# Mutating a minibinder against a YceI-like protein

An arginine on one of the target's strands offered a binder both a long side chain for aromatic rings to lie against and a positive tip for an acid to pair with. The target was a lipid/polyisoprenoid-binding YceI-like domain-containing protein from a Chloroflexota bacterium, and the binder was a helical miniprotein of 79 residues.

Target sequence: MFAVSEGSEATFAVGEVLANISVPNYEAVMRTTGLTGEVRLDGGASLVTVDLHSMESDEPFRDRYVQNRMFPGQPSASVSFGDLTPLPDGFTNGDPVTTEANGTLRINDMDVPLTFTIEARDDGDIVYVVGRSTFTWDQIGEPVPTARVVVSVEDEVRVNVRLALRPK

Starting binder: MRKKTSFEQKWEGFDRESKREKKLRSLMKKIADEEGGFDLDEFLESDGFFDLLENNPDLGDLYLAYRAEALEALERLER

Co-folded model of the target and the binder:
């Protein structure tokens, strides 16, 4: 069993078009280090919890929108995984490996299936993981965000995560 | 010093992106303070921030202008 530990971070990115700005293809990124949980590589279930109210960006009004308008009564979300075995060949030798993991996102009282593309390396003491996925606003039951200074927001949210996993 | 792997570059990319975001916010504050006589922190931290923005289109436009200027400045520093 492994604990999600210091060095872990998640980002959530979406394309935006901002009013009165000539710069094309702006990307809004929310990031948090508020990750906790336990990961099992022995065939048991895993759970990673994200602190939604600790997310920050380069736009303070976006941070307040997420905290006060989007998720006012919901401080966290979680992703659960079932049996992650068998592990890819080469993982136990410390080689970087690529695989997929199917998880379930619990947010807004909904269960949303998500598939993560995973790159991982066992460094002897710590398991390092980089994961990627996507979801849409509709999948999590949220209207596409709108504000006066934003002309449009893309439907798809890109998730990037890094996990530092330490044995318990 | 050996070349970093693709995995290491992705891992370290999180730190570079976080640093860039902090720099952008700092530039925006500096521009707003120097050009507008506009206390960006007070505006962004007000209890009525979302209502103020919704009801005052000129403030929204001014905010976006400062942000655009800060992004341009950041891109010049990164070249």
């Amino acid at each position: 069993m492994f604990a999600v530990s210091e060095g872990s971070e998640a980002t959530f990115a979406v394309g935006e078009v901002l009013a009165n700005i000539s710069v094309p293809n702006y990307e809004a990124v929310m990031r948090t280090t508020g990750l906790t949980g336990e990961v099992r590589l022995d065939g048991g279930a895993s759970l990673v919890t994200v602190d939604l109210h600790s997310m920050e960006s380069d736009e303070p009004f976006r941070d307040r929108y997420v905290q006060n308008r989007m998720f006012p009564g919901q401080p966290s979300a979680s992703v659960s995984f079932g049996d992650l075995t068998p592990l890819p060949d080469g993982f136990t030798n410390g080689d970087p490996v690529t695989t997929e993991a199917n998880g379930t996102l619990r947010i807004n009282d909904m269960d949303v299936p998500l598939t993560f593309t995973i790159e991982a390396r066992d460094d002897g003491d710590i398991v390092y993981v980089v994961g990627r996925s996507t979801f849409t606003w509709d999948q999590i039951g949220e209207p596409v965000p709108t504000a006066r200074v934003v002309v449009s927001v893309e439907d798809e949210v890109r998730v990037n995560v890094r996990l530092a996993l330490r044995p318990k | 010093m050996r070349k970093k792997t693709s995995f290491e570059q992705k891992w370290e990319g999180f730190d570079r992106e976080s640093k860039r975001e902090k720099k952008l916010r700092s530039l925006m504050k500096k521009i707003a303070d120097e050009e507008g006589g506009f206390d960006l922190d007070e505006f962004l931290e007000s209890d009525g921030f979302f209502d103020l923005l919704e009801n005052n289109p000129d403030l929204g436009d001014l905010y976006l202008a400062y942000r655009a200027e800060a992004l341009e400045a950041l891109e010049r520093l990164e070249r």

That arginine, target R162, lay beneath binder helix 1, while helices 2 to 4 met the target's segment from D58 to R69 and nearby loops. All structures and binding outcomes here were computational estimates, and none was measured. Each trial mutated the current lead, meaning the best binder so far.

Trial 1. D15->N and E45->Q turned two acids into amides. D15 had formed a salt bridge with target R162, and E45 a backbone hydrogen bond with target R64. The modelled interaction got weaker, and both mutations were dropped. No reliable binding pose emerged. Losing the salt bridge was a plausible cause, but this trial could not separate the two changes.

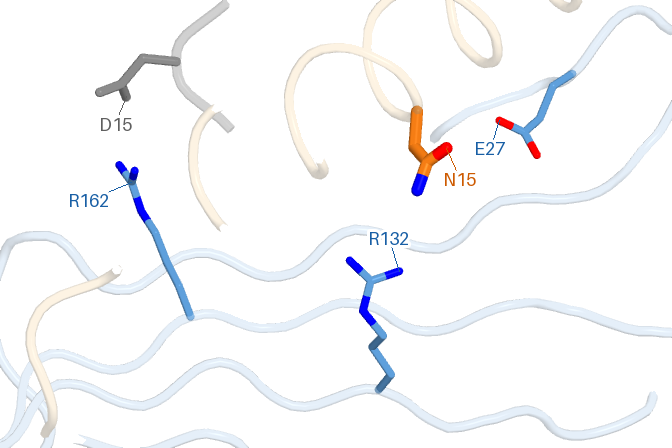
D15->N overlaid on the earlier pose near target E27, R132 and R162, with the old side chain gray, the new one orange and target residues blue. Each close-up shows one of several predicted models, with close polar atoms joined by dashes; some don't hold up in repeat predictions, and the text doesn't count them.

Trial 2. D15->E lengthened the acid that paired with target R162 and lay close to the like-charged target E9. This weakened the modelled interaction, so D15 stayed. The new contacts were uncertain, but since the charge was preserved, the reach of the side chain probably mattered.

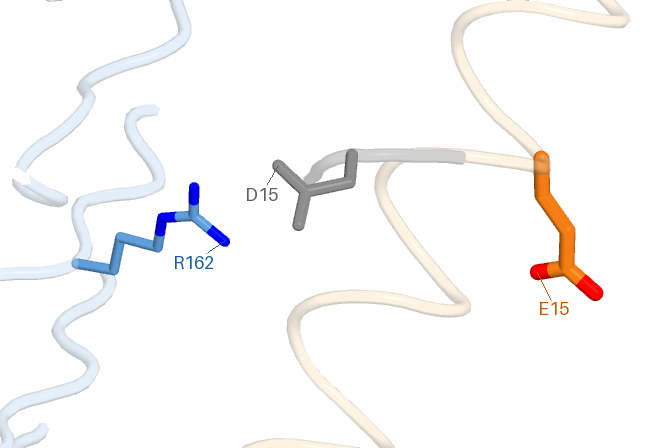
D15->E on the earlier pose, beside target R162.

Trial 3. E21->A trimmed a helix 1 residue that had formed a salt bridge with target R31 and rested against D58. The modelled interaction came out weaker, and the mutation was discarded. The binder could not be placed with confidence; alanine was presumably too short to reach those partners.

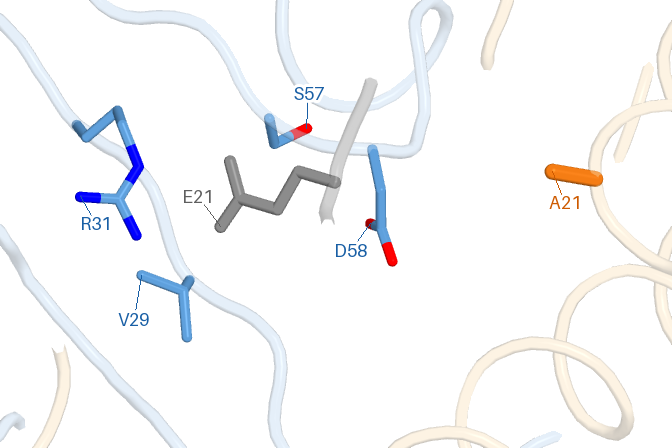
E21->A on the earlier pose, with target V29, R31, S57 and D58.

Trial 4. L44->V shortened a helix 2 residue lying on target P60, and A68->I enlarged a helix 4 residue lying on target I21. Together they weakened the modelled interaction and were set aside. Without a dependable pose, either a gap at the first site or crowding at the second remained possible.

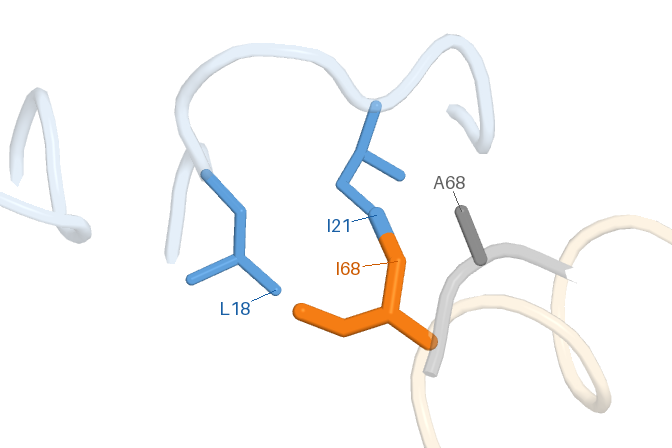
A68->I near target L18 and I21.

Trial 5. F14->Y added a hydroxyl to a helix 1 ring seated among target strand residues E9, T11, N160, V161 and R162. A weaker modelled interaction left the current lead unchanged. The pose was unresolved, though a snug site might have lacked room or a hydrogen-bond partner for the hydroxyl.

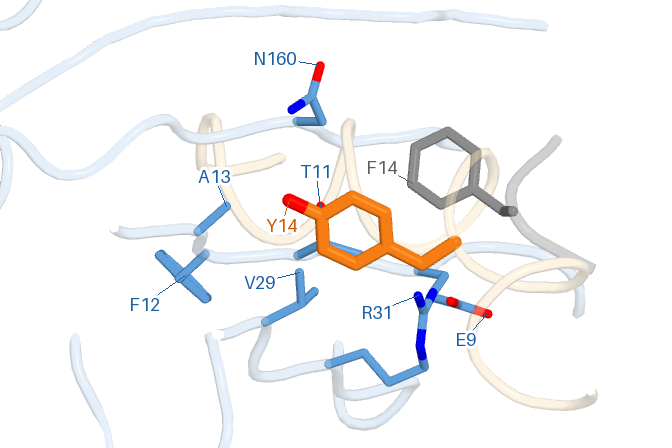
F14->Y on the earlier pose, among target residues including E9, T11, R31 and N160.

Trial 6. A68->V, made alone, put a branched side chain where a methyl group had touched target I21. The modelled interaction weakened, and alanine was retained. No trustworthy contacts could be read. Valine may have crowded the target loop or suited the helix poorly, and both explanations would also fit the isoleucine in trial 4.

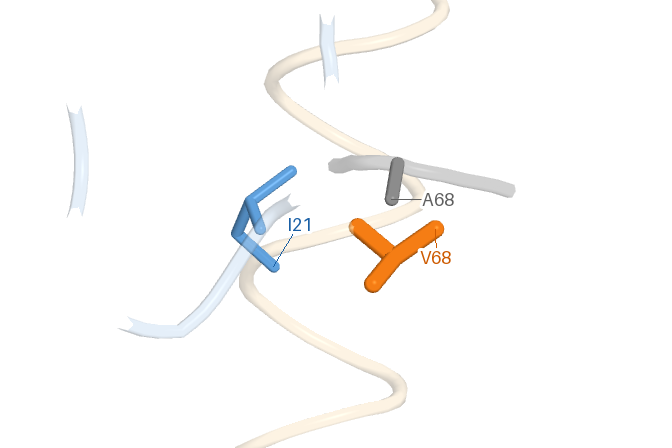
A68->V beside target I21.

Trial 7. F14->Q replaced the ring lying across the target's strands with a flexible amide. The result was a weaker modelled interaction, so F14 remained. The complex was too uncertain to interpret, but a polar side chain probably could not reproduce the ring's broad packing.

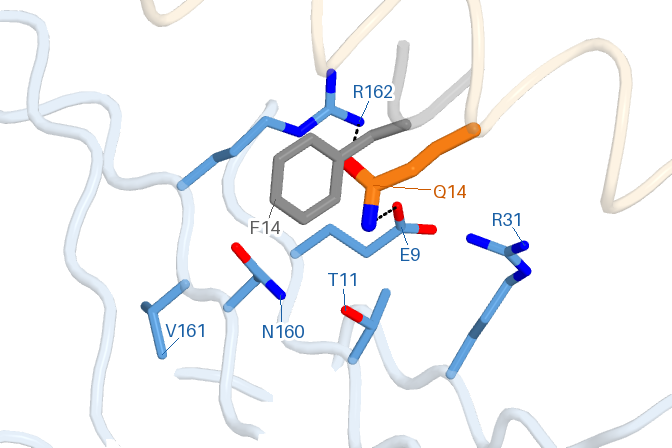
F14->Q with target E9, T11, R31, N160, V161 and R162.

Trial 8. W11->I and S18->W moved tryptophan two turns along helix 1. W11 had covered target Y128, R162, L163 and A164, while S18 had touched target R31. The modelled interaction got weaker, and neither mutation was kept. No clear pose showed whether lost aromatic surface at 11 or added bulk at 18 was responsible.

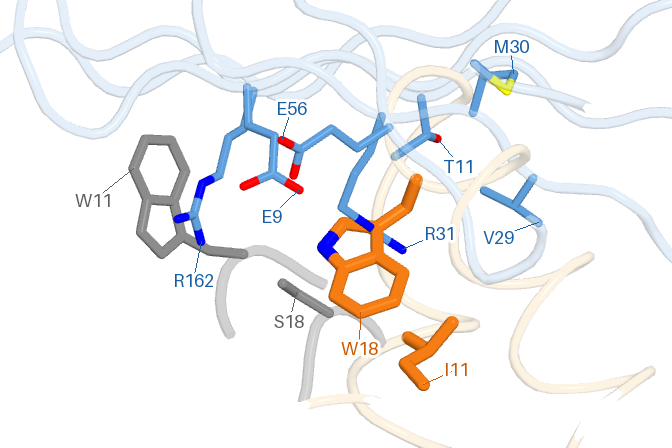
W11->I and S18->W on the earlier pose, near target residues including E9, R31 and R162.

Trial 9. F14->G removed the side chain that had nestled against target T11, R162 and their neighbours. This too weakened the modelled interaction and was rejected. The binder's placement was uncertain. Glycine likely gave up the packing and loosened the helix; with tyrosine and glutamine also faring worse, the site seemed to favor phenylalanine's particular shape and nonpolar ring.

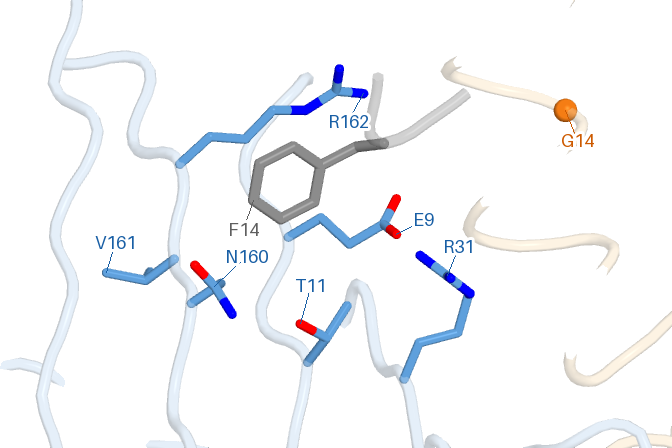
F14->G on the earlier pose, with target E9, T11, R31, N160, V161 and R162.

Trial 10. L53->M put a flexible, unbranched side chain in helix 3, where leucine had leaned on target V149. The modelled interaction got stronger, and this variant became the current lead. M53 only grazed target R148, but binder R25 gained a salt bridge with target D63, while binder E45 lost its backbone hydrogen bond to target R64. The benefit may therefore have come from a resettling of the interface.

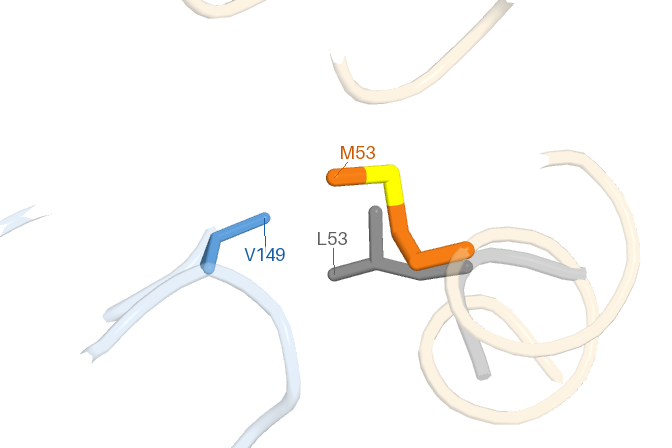
L53->M beside target V149.

Trial 11. R67->E reversed a helix 4 charge that had paired with target D58 and E59, and E75->D shortened a residue with no consistent target contact. The modelled interaction became far weaker, and the pair was abandoned. No reliable pose was found, but repulsion between E67 and the target's acids was the likelier cause.

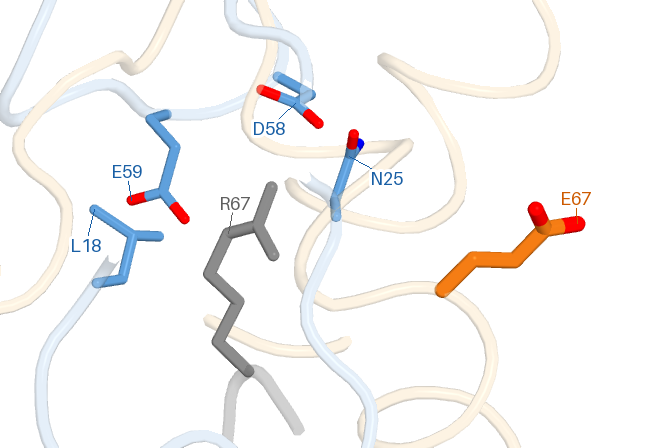
R67->E on the earlier pose, with target L18, N25, D58 and E59.

Trial 12. E17->L and S18->A removed polar groups facing target R31, which had formed a salt bridge with the first and touched the second. A much weaker modelled interaction kept the current lead in place. The new contacts could not be established; the arginine may have been left without suitable polar partners.

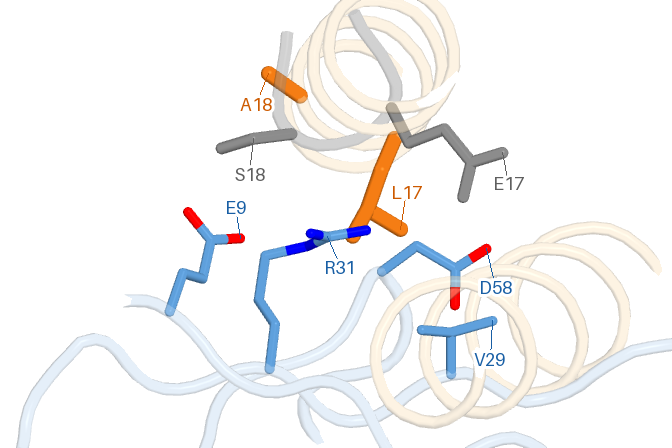
E17->L and S18->A on the earlier pose, with target E9, V29, R31 and D58.

Trial 13. E45->P placed proline at the end of helix 2, where glutamate now only brushed target R64. The modelled interaction stayed about the same, and the mutation was not adopted. P45 made similarly faint contact, while binder F50 traded target R64 for A147. This peripheral side chain apparently contributed little.

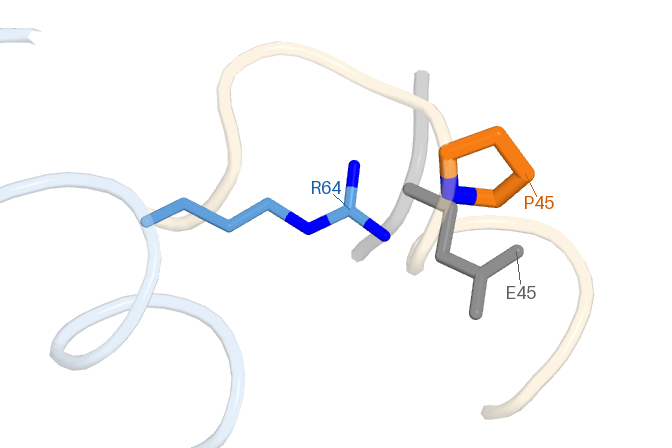
E45->P beside target R64.

Trial 14. E21->Q and R67->F removed two charges. E21 had paired with target R31; R67 had paired with target D58 and E59 but also lay near the positive R62. The modelled interaction strengthened, and both mutations entered the current lead. Q21 lay against target R31, S57 and D58, F67 spread over target L18, Y26, D58 and E59, and binder A68 regained contact with target I21. Broader packing and less like-charge repulsion may have outweighed the lost salt bridges, though neither mutation was tested alone. Unlike alanine in trial 3, glutamine preserved the length at 21.

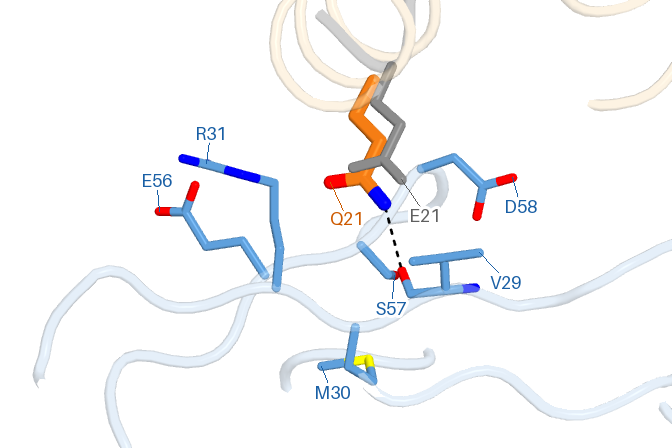
E21->Q among target V29, M30, R31, E56, S57 and D58.

Trial 15. D15->N, now alone, neutralized the partner of target R162 with little change in size. The modelled interaction weakened sharply, so aspartate stayed. Although no dependable pose emerged, this result and trial 2 suggested that both the charge and the short reach mattered.

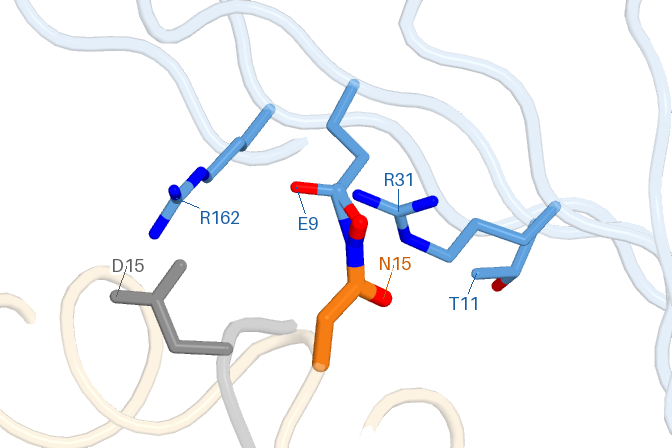
D15->N with target E9, T11, R31 and R162.

Trial 16. L24->I and L44->I shifted the branch point of two side chains, which had rested on target D58 and P60 respectively. The modelled interaction got far stronger, making this the current lead. Both residues kept their partners, including the backbone hydrogen bond from 44 to target R64. Elsewhere, binder K10 and W11 picked up target V130, binder F14 reached target A10, and binder E8 lost its salt bridge with target R121. The local contacts did not explain so large a gain; perhaps the pair seated helix 1 better while preserving the bulk that valine at 44 had lacked.

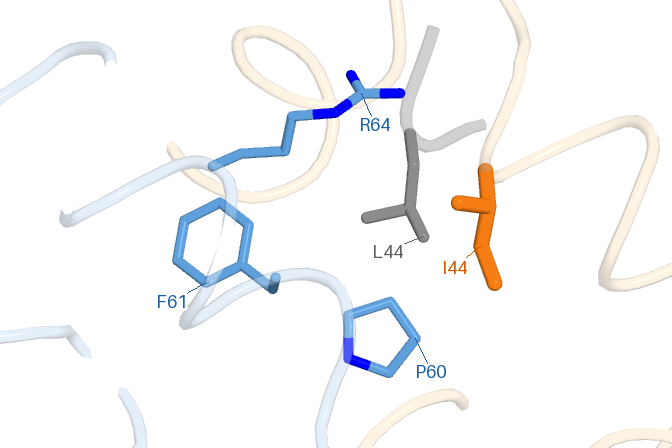
L44->I with target P60, F61 and R64.

Trial 17. E17->T shortened a residue touching target V29. Y63->N replaced a helix 4 ring that had packed against target E59 and F61 and hydrogen-bonded to E59 and the F61 backbone. The modelled interaction was much weaker, and both were discarded. T17 scarcely reached V29. N63 kept the E59 hydrogen bond and F61 packing but lost the other contacts, and binder R20 lost its salt bridge with target D58. The shorter side chains probably loosened the fit, in unknown shares.

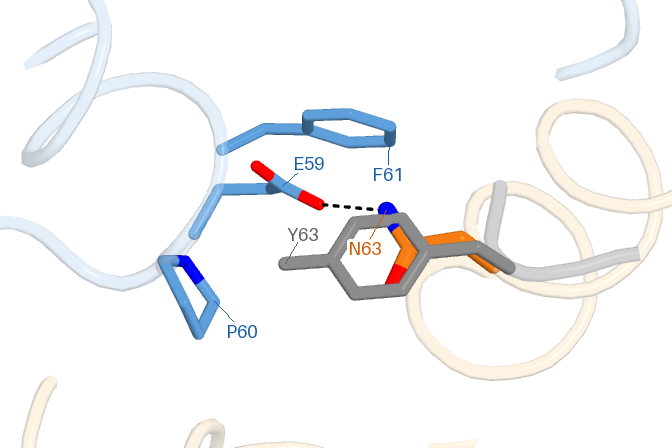
Y63->N with target E59, P60 and F61.

The best design came from trial 16 and carried E21->Q, L24->I, L44->I, L53->M and R67->F. Its interface was confidently predicted, with a modelled interaction far stronger than at the start.

Final binder: MRKKTSFEQKWEGFDRESKRQKKIRSLMKKIADEEGGFDLDEFIESDGFFDLMENNPDLGDLYLAYFAEALEALERLER

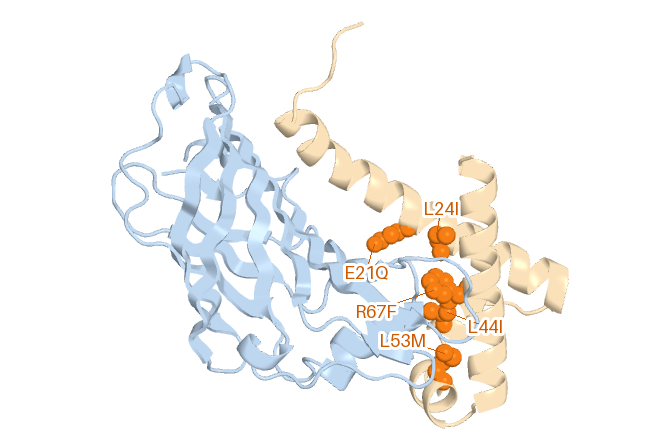
The final complex, with the target pale blue, the binder pale orange and side chains that differ from the start as orange spheres.

Against this target, the predictions favored an aromatic face on binder helix 1, with F7, W11 and F14 over the target's strands and the short acid D15 paired with target R162. Single mutations supported F14 and D15 most directly. Around target D58 to R64, the preferred binder had isoleucines at 24 and 44, methionine at 53 (finally against target F61), a hydrogen-bonding tyrosine at 63, and glutamine at 21 together with phenylalanine at 67. Of these, only the methionine was introduced or tested alone. The predictions argued against replacing F14, neutralizing or lengthening D15, cutting 21 back to alanine, and putting a branched residue at 68. Paired mutations also cautioned, less conclusively, against an acid at 67, smaller residues at 11 or 63, and stripping the polar groups from 17 and 18.